# Tuning a minibinder against a bacterial DUF4442 protein

The target is a bacterial DUF4442 domain-containing protein, possibly a single domain of it. Its site combines a stretch of β-strand with neighboring helices and loops. The binder is a 75-residue miniprotein.

Target sequence: MDFAPSLPRIDLDGLRRAPIRIAWDTLSPLPGGTRLFSRLVGEIAPYTGTLGAHVVELRSGFAKVELRERRRLRNHLESVHAMALANLGELTTGLAMMYDFPEDARGIVTAFEVRYLKKARGRLTATCETTPVTTSEEQEKVLEGVIRNPNGEVACTVTATWLIRPKA

Starting binder sequence: MTIRRAFRVGGSRVEVIVTRDPDGTITVTLYIENPPEDTFSAALRILGRYEDLLEDFDDDDVDLAFAFLFLLPAD

The predicted pose of the binder on its target:
Amino acid sequence: MDFAPSLPRIDLDGLRRAPIRIAWDTLSPLPGGTRLFSRLVGEIAPYTGTLGAHVVELRSGFAKVELRERRRLRNHLESVHAMALANLGELTTGLAMMYDFPEDARGIVTAFEVRYLKKARGRLTATCETTPVTTSEEQEKVLEGVIRNPNGEVACTVTATWLIRPKA
Amino acid sequence: MTIRRAFRVGGSRVEVIVTRDPDGTITVTLYIENPPEDTFSAALRILGRYEDLLEDFDDDDVDLAFAFLFLLPAD
Repeated sequence: MDFAPSLPRIDLDGLRRAPIRIAWDTLSPLPGGTRLFSRLVGEIAPYTGTLGAHVVELRSGFAKVELRERRRLRNHLESVHAMALANLGELTTGLAMMYDFPEDARGIVTAFEVRYLKKARGRLTATCETTPVTTSEEQEKVLEGVIRNPNGEVACTVTATWLIRPKA
Repeated sequence: MTIRRAFRVGGSRVEVIVTRDPDGTITVTLYIENPPEDTFSAALRILGRYEDLLEDFDDDDVDLAFAFLFLLPAD
């Protein structure tokens, strides 16, 4: 919608309410679709939206998210760099798990760990690879994410612990 | 070195544990007691606000975010 007038008409309001898998599968093949998907995610989670993160890859049990250091965001986020990295890690691990999360399940974060190994600068790349959640039975799921600098070095690692239960 | 602090977000107790290893690695761990759905995001937002205040004095160091945690109320 915001990249060319000749693109197919897409019901953005419907996609905001759709499961993450449907929204990604619909948008990601389109030119600029991953950026549009990333904007929709930011609207759902407003603090996450202030990051300006770009979800570049998403599939069952895997997510890749880029965060470009912008002058405007850096001015607002310089003192929040540690918490911005935590948010990026939470977003990336959450997306990896939620892509095909069971419709009858819900989850909530009960513990979260960030290890700050090196100064994070430039275009950051966050990844998470995990096994999919396949049942809604009560279970604990631990997700691990890695955030890398442009030179490939690990800047920080993230571990999110989720409690998963059936929907009420 | 390990520092533990706790604060409340919407009635939930959030415990923050910060460890500094000898190699300079800093680990921040949050535990959330009886969380309602949005407690984790609110906890990150509160910590981010305090980190913003410290940036006016030094803009490059995760150690400042670490020192910032001493400003939170004790359990």

All structures and binding outcomes here come from computation, and none is measured. Each trial makes replacements in the parent sequence, meaning the best binder so far, and is judged against it.

At the start, the binder's third strand pairs with the target backbone from T110 to Y116, while its first helix lies against target residues including Y47, M83, E90 and F112.

## Trial 1

F40→I/E51→D leaves predicted affinity about the same and is not kept. Binder I40 rests on target E90, V109 and F112 just as phenylalanine does, so a ring seems unnecessary. Binder E51 hydrogen-bonds to the target backbone at A82 and M83; the shorter D51 keeps the A82 bond and trades the other for one to target H81.

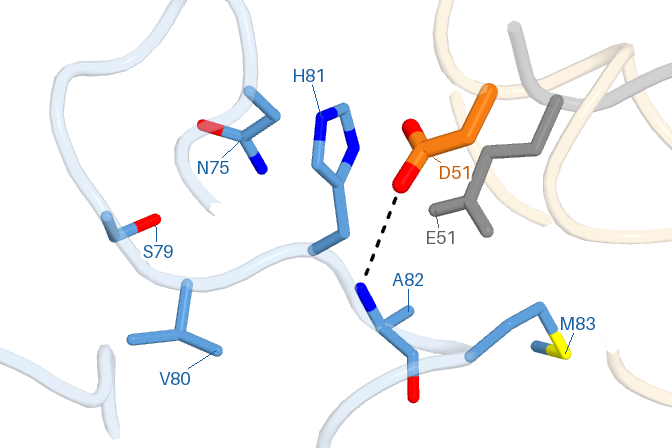
E51→D near target H81, A82 and M83, with the old side chain gray, the new one orange and target residues blue. Throughout, dashed lines are the polar contacts of just the one model drawn; some don't hold up in repeat predictions, and the text doesn't count them.

## Trial 2

R45→F/L47→F underperforms in silico and is dropped. In the parent sequence, helix residues R45 and L47 lie against target Y47 and M83, respectively. The variant cannot be placed reliably on the target, so no new contacts are available to explain the loss.

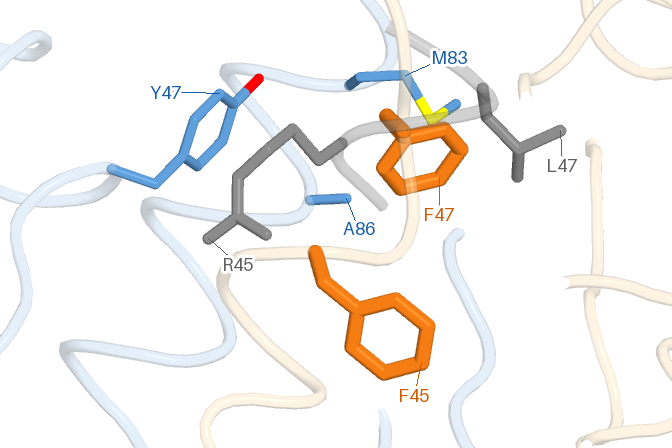
R45→F/L47→F laid onto the parent's pose, beside target Y47, M83 and A86.

## Trial 3

L47→M/E51→K/D59→A/D60→A is predicted to bind about as well as the parent sequence, which stays. The binder shifts, and its residue 47 moves from target M83 to F112. Binder K51 loses glutamate's hydrogen bonds, and neither loop alanine holds a contact. The contacts do not show what offsets the lost bonds.

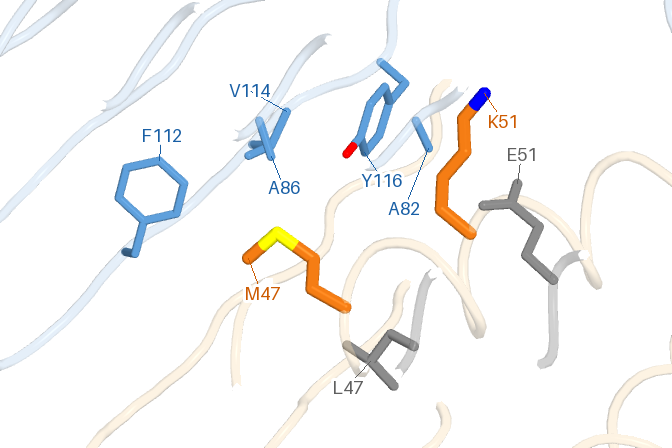
L47→M/E51→K near target A82, A86 and F112, with the old binder laid onto the new pose.

## Trial 4

T29→R/A65→L outperforms in silico and becomes the parent sequence. On the binder's pairing strand, T29 only grazes target F112 and E113, whereas R29 lies along E113 and forms a salt bridge. In the second helix, L65 just reaches target M83, which alanine does not. Charge complementarity is a plausible cause, though neither replacement is tested alone.

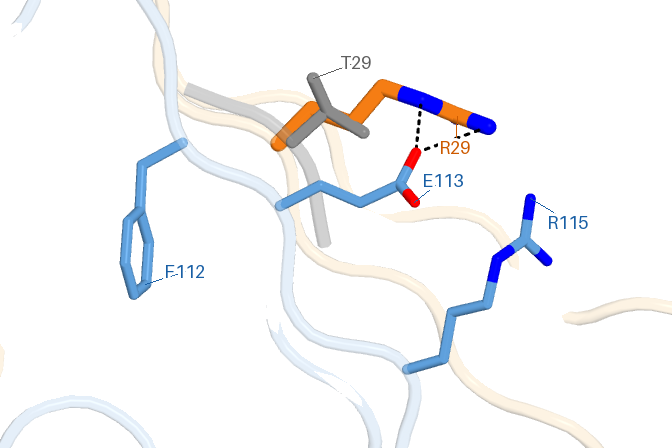
T29→R beside target F112, E113 and R115.

## Trial 5

With I32→Y/P35→Y/D56→L/L65→Y, predicted affinity falls, and the parent sequence stands. Binder Y32 keeps its backbone bond to target T110 and adds packing from V109 to A111, while Y35 touches target T110 as well as I108. Binder L56 brushes target H76, and Y65 leaves target M83. The binder also shifts, so the added bulk may disturb the overall fit.

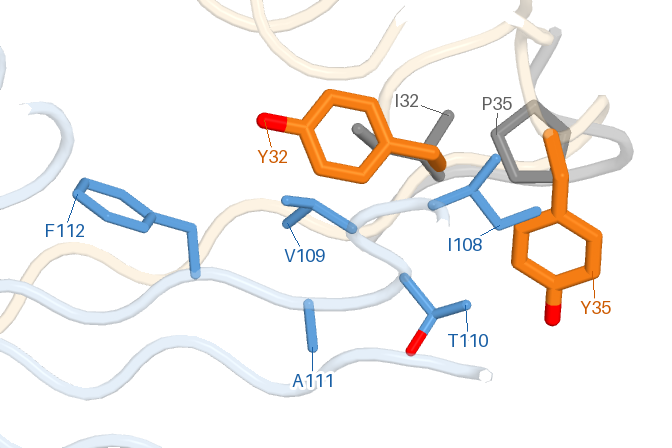
I32→Y/P35→Y along target I108, V109, T110 and A111.

## Trial 6

T27→W/L30→Y/A42→W/D52→W is predicted to bind worse and is set aside. On the binder strand, W27 keeps target R115 but loses E113, and Y30 adds packing against target F112. On the helix, W42 gives up target Y47 for a glancing contact with E90, and W52 loses a faint one with target H81. The binder moves, perhaps to accommodate the large rings.

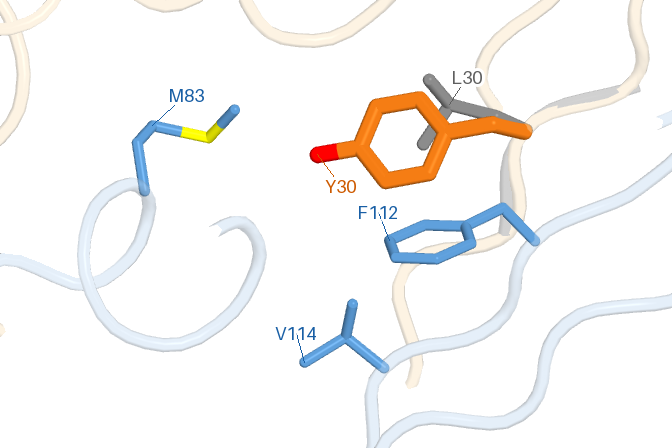
L30→Y among target M83, F112 and V114.

## Trial 7

Predicted affinity falls sharply with T25→V/T27→W/E51→Y/D60→E, which is discarded. Binder strand positions 25 and 27 keep their partners. Binder Y51 sits against target H81 and M83 but lacks glutamate's bonds to the A82 and M83 backbone. Binder E60 loses the salt bridge that D60 makes with target K119 in this parent. These lost polar contacts may account for the drop.

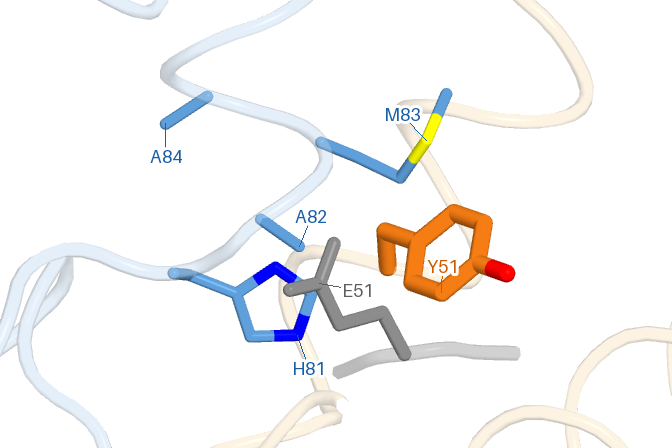
E51→Y beside target H81, A82 and M83.

## Trial 8

V28→L/Y31→E/F40→L/E51→Q is predicted to bind better, and all four replacements are carried forward. Binder L28 keeps its backbone bond to target V114 while its packing moves from Y116 to M83. Binder E31 gives up tyrosine's contact with target A111, and L40 keeps phenylalanine's partners.

Binder Q51, whose amide can both donate and accept hydrogen bonds, bonds to target H81 and the M83 backbone. The pose adjusts, with binder L44 also reaching target M83 and binder S41 bonding to target E90. Fuller burial of the hydrophobic methionine may help, but no single replacement can take the credit.

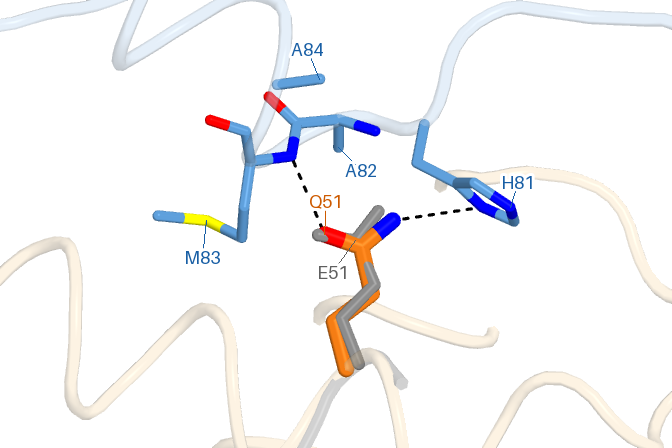
E51→Q beside target H81, A82 and M83.

## Trial 9

R29→K/Q51→H/E55→H/F57→H roughly ties in silico and is not adopted. Binder K29 stays against target E113 without the salt bridge, suggesting that a nearby positive charge may suffice. Binder H51 keeps the bond to target H81 but not the one to M83. In the binder loop, H55 newly meets target H81, and H57 skims target N75.

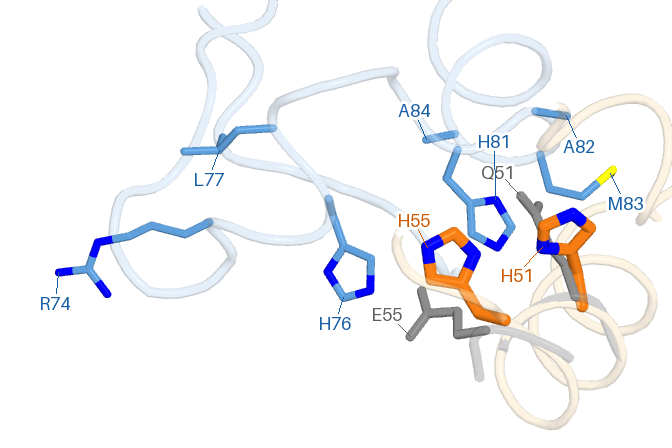
Q51→H/E55→H near target H76, H81 and M83.

## Trial 10

Predicted affinity holds steady with L30→I/P35→A/G48→A/D52→A, so the parent sequence remains. Binder I30 adds packing to its backbone bond with target F112, and the new methyl of A48 meets target Y47 and M83. Binder A35 loosens proline's contact with target I108, while position 52 stays unengaged. Small gains and losses may cancel.

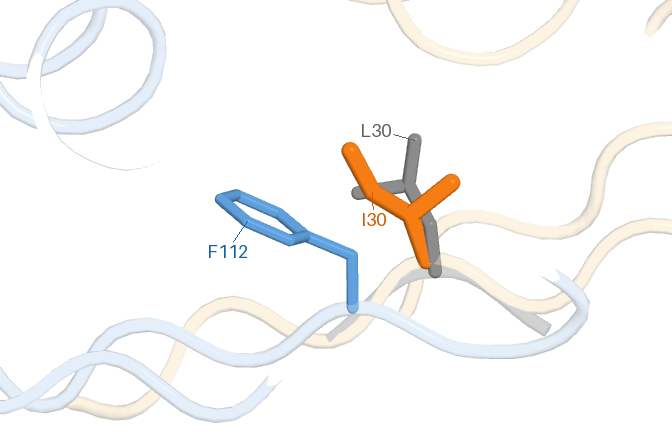
L30→I beside target F112.

## Trial 11

P35→A/D59→E makes no clear difference to predicted binding and is not retained. Binder A35 again only brushes target I108 and V109, and the longer E59 just reaches target L77. Binder D61, V62 and L65 settle against target H81, Y116 and M83, respectively, without evident benefit.

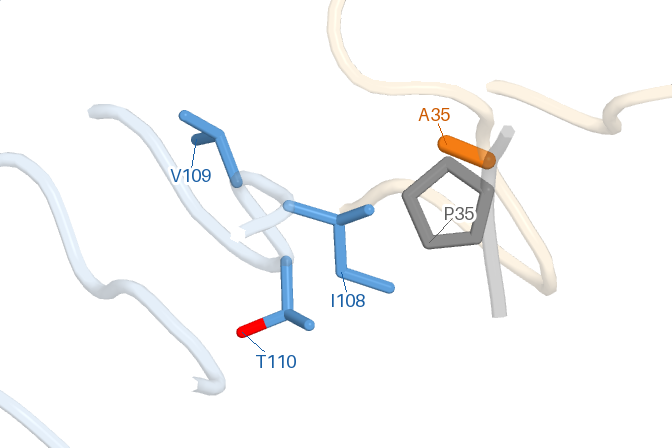
P35→A near target I108, V109 and T110.

## Trial 12

D56→V/F57→A/D60→E/L65→Y performs like the parent sequence in silico and is left behind. Binder loop positions 56 and 57 have no lasting contact before or after, and positions 60 and 65 lose only faint ones with target K119 and M83. The binder shifts and its L44 leaves target M83, yet these peripheral positions appear tolerant.

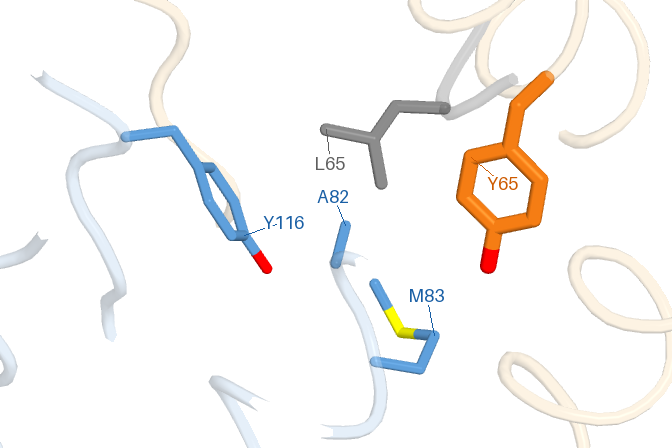
L65→Y near target A82, M83 and Y116.

## Trial 13

L44→I/L47→E/E55→H/D61→L underperforms by a wide margin in silico and is rejected. In the parent sequence, L44 nestles among target M83, A86, E90 and F112, and L47 covers M83. In the variant's altered pose, I44 meets target I20 and V41 instead, while binder E47, H55 and L61 hold no contacts. Binder L40 also loses target E90 and V109. A charge facing methionine, or a β-branched side chain in the closely packed helix, could unseat the interface.

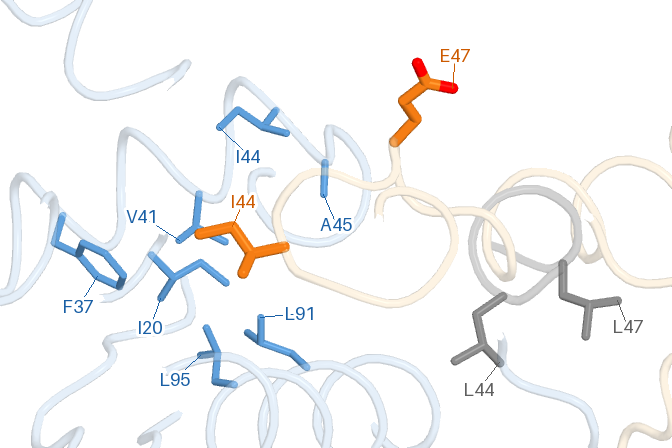
L44→I/L47→E near target I20 and V41, with the old binder laid onto the new pose.

## Trial 14

R29→E/L30→I is predicted to bind worse and goes no further. Binder E29 still lies against target E113, but two negative charges now replace the salt bridge. Binder I30 keeps its backbone bond and adds packing with target F112, as it does in the neutral trial 10. Repulsion is therefore the likelier cause.

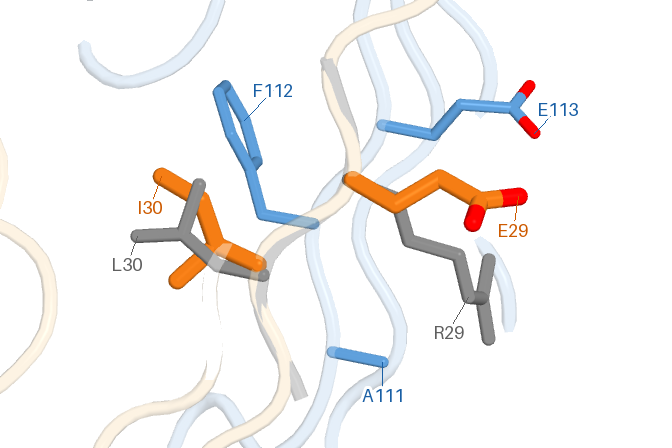
R29→E/L30→I along target A111, F112 and E113.

## Trial 15

With L30→I/E55→D, predicted affinity is essentially unchanged, and the parent sequence stays. Binder I30 preserves the bond to target F112, a backbone interaction available to either side chain. Binder D55 touches target H76 and hydrogen-bonds to H81, where E55 has no stable partner. The new bond may merely replace one to water.

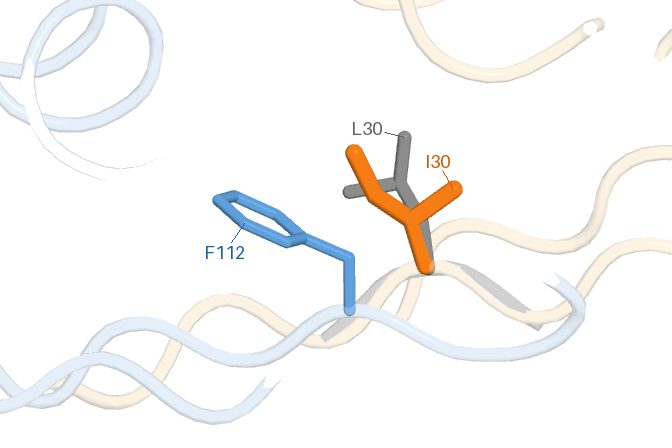
L30→I next to target F112.

## Trial 16

Predicted affinity rises with I26→V/P35→A/D59→E/L69→P, which becomes the parent sequence. Binder V26 keeps its backbone bond to target Y116 but loses isoleucine's packing there. Binder A35 eases off target I108, and neither E59 nor P69 holds a contact. Binder D61 and V62 gain target H81 and Y116, as in trial 11. Since P35→A/D59→E is neutral there, the gain presumably involves I26→V, L69→P or both, but the contacts do not explain it.

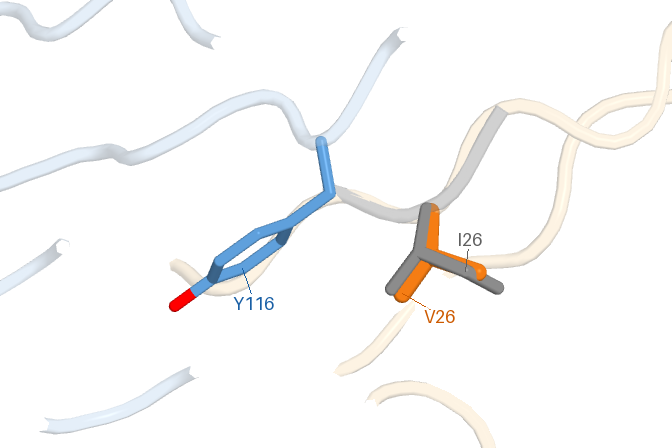
I26→V beside target Y116.

## Trial 17

P36→R/S41→T outperforms the parent sequence in silico and is carried forward. Binder loop residue R36, like proline, only grazes target I108. Binder T41 keeps a hydrogen bond to target E90, though serine's backbone bond is gone. Binder Q51 gains target A82, while binder T25 and L44 lose target L117 and M83. These small exchanges offer no clear explanation.

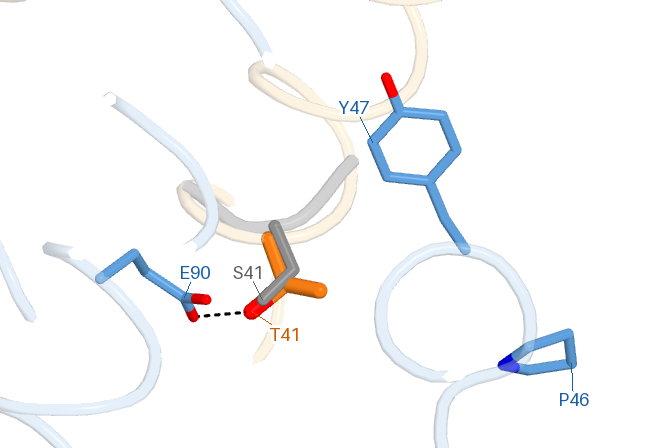
S41→T near target P46, Y47 and E90.

## Trial 18

L28→A/I32→S/R45→Y/Q51→R is predicted to bind far worse and is not kept. Binder A28 and S32 retain their backbone bonds but lose packing against target M83 and T110. Binder Y45 still meets target Y47, whereas R51 loses glutamine's hydrogen bonds and touches only target H81. Binder L40 also parts from target F112. Strand pairing alone seems unable to make up for the lost side-chain contacts.

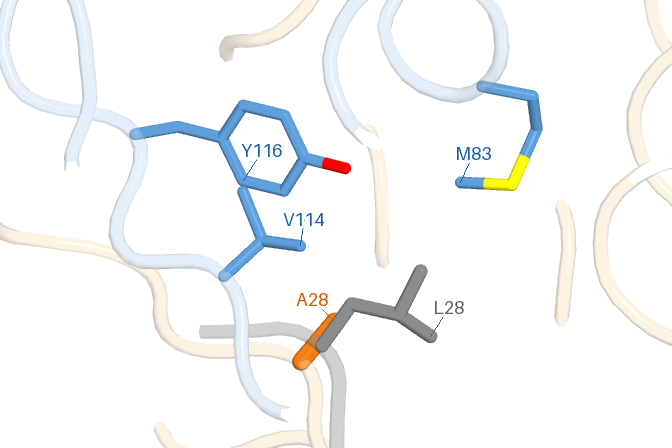
L28→A among target M83, V114 and Y116.

## The resulting design

The best design comes from trial 17 and accumulates the replacements of trials 4, 8, 16 and 17. It is predicted to bind far better than the starting binder, with a confidently modelled interface.

Final binder sequence: MTIRRAFRVGGSRVEVIVTRDPDGTVTLRLEIENAREDTLTAALRILGRYQDLLEDFDEDDVDLLFAFPFLLPAD

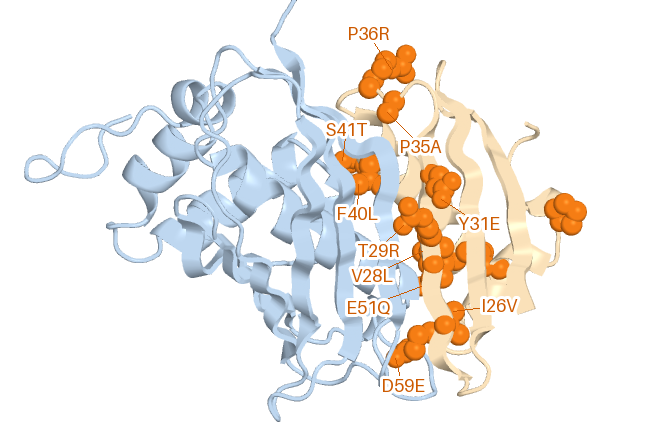
The final complex, with the target pale blue, the binder pale orange and side chains that differ from the start as orange spheres.

## What this target wants from a binder

The predictions favor a binder strand whose positions 26, 28, 30 and 32 pair with the backbone of target Y116, V114, F112 and T110. Medium-sized aliphatic side chains suit these positions, and a positive charge at binder position 29 complements target E113.

On the binder helix, they favor hydrophobic residues at 40, 44 and 47, all leucine in the final design, covering target V109, F112, A86 and M83. A small hydroxyl side chain at binder position 41 can bond to target E90. Position 51 suits a polar residue such as glutamine that bonds to target H81 or the adjoining backbone, although one lysine variant manages without. Binder loop positions 55 to 60 seem more forgiving, even though the final model places that loop against target N75, H76 and K119.

The predictions disfavor a negative charge facing target E113. They also disfavor combinations that add several aromatic rings to the binding face, trim binder positions 28 and 32, put tyrosine or arginine at 51, or pair isoleucine at 44 with glutamate at 47. Because these replacements are tested in groups, their individual costs remain inferences.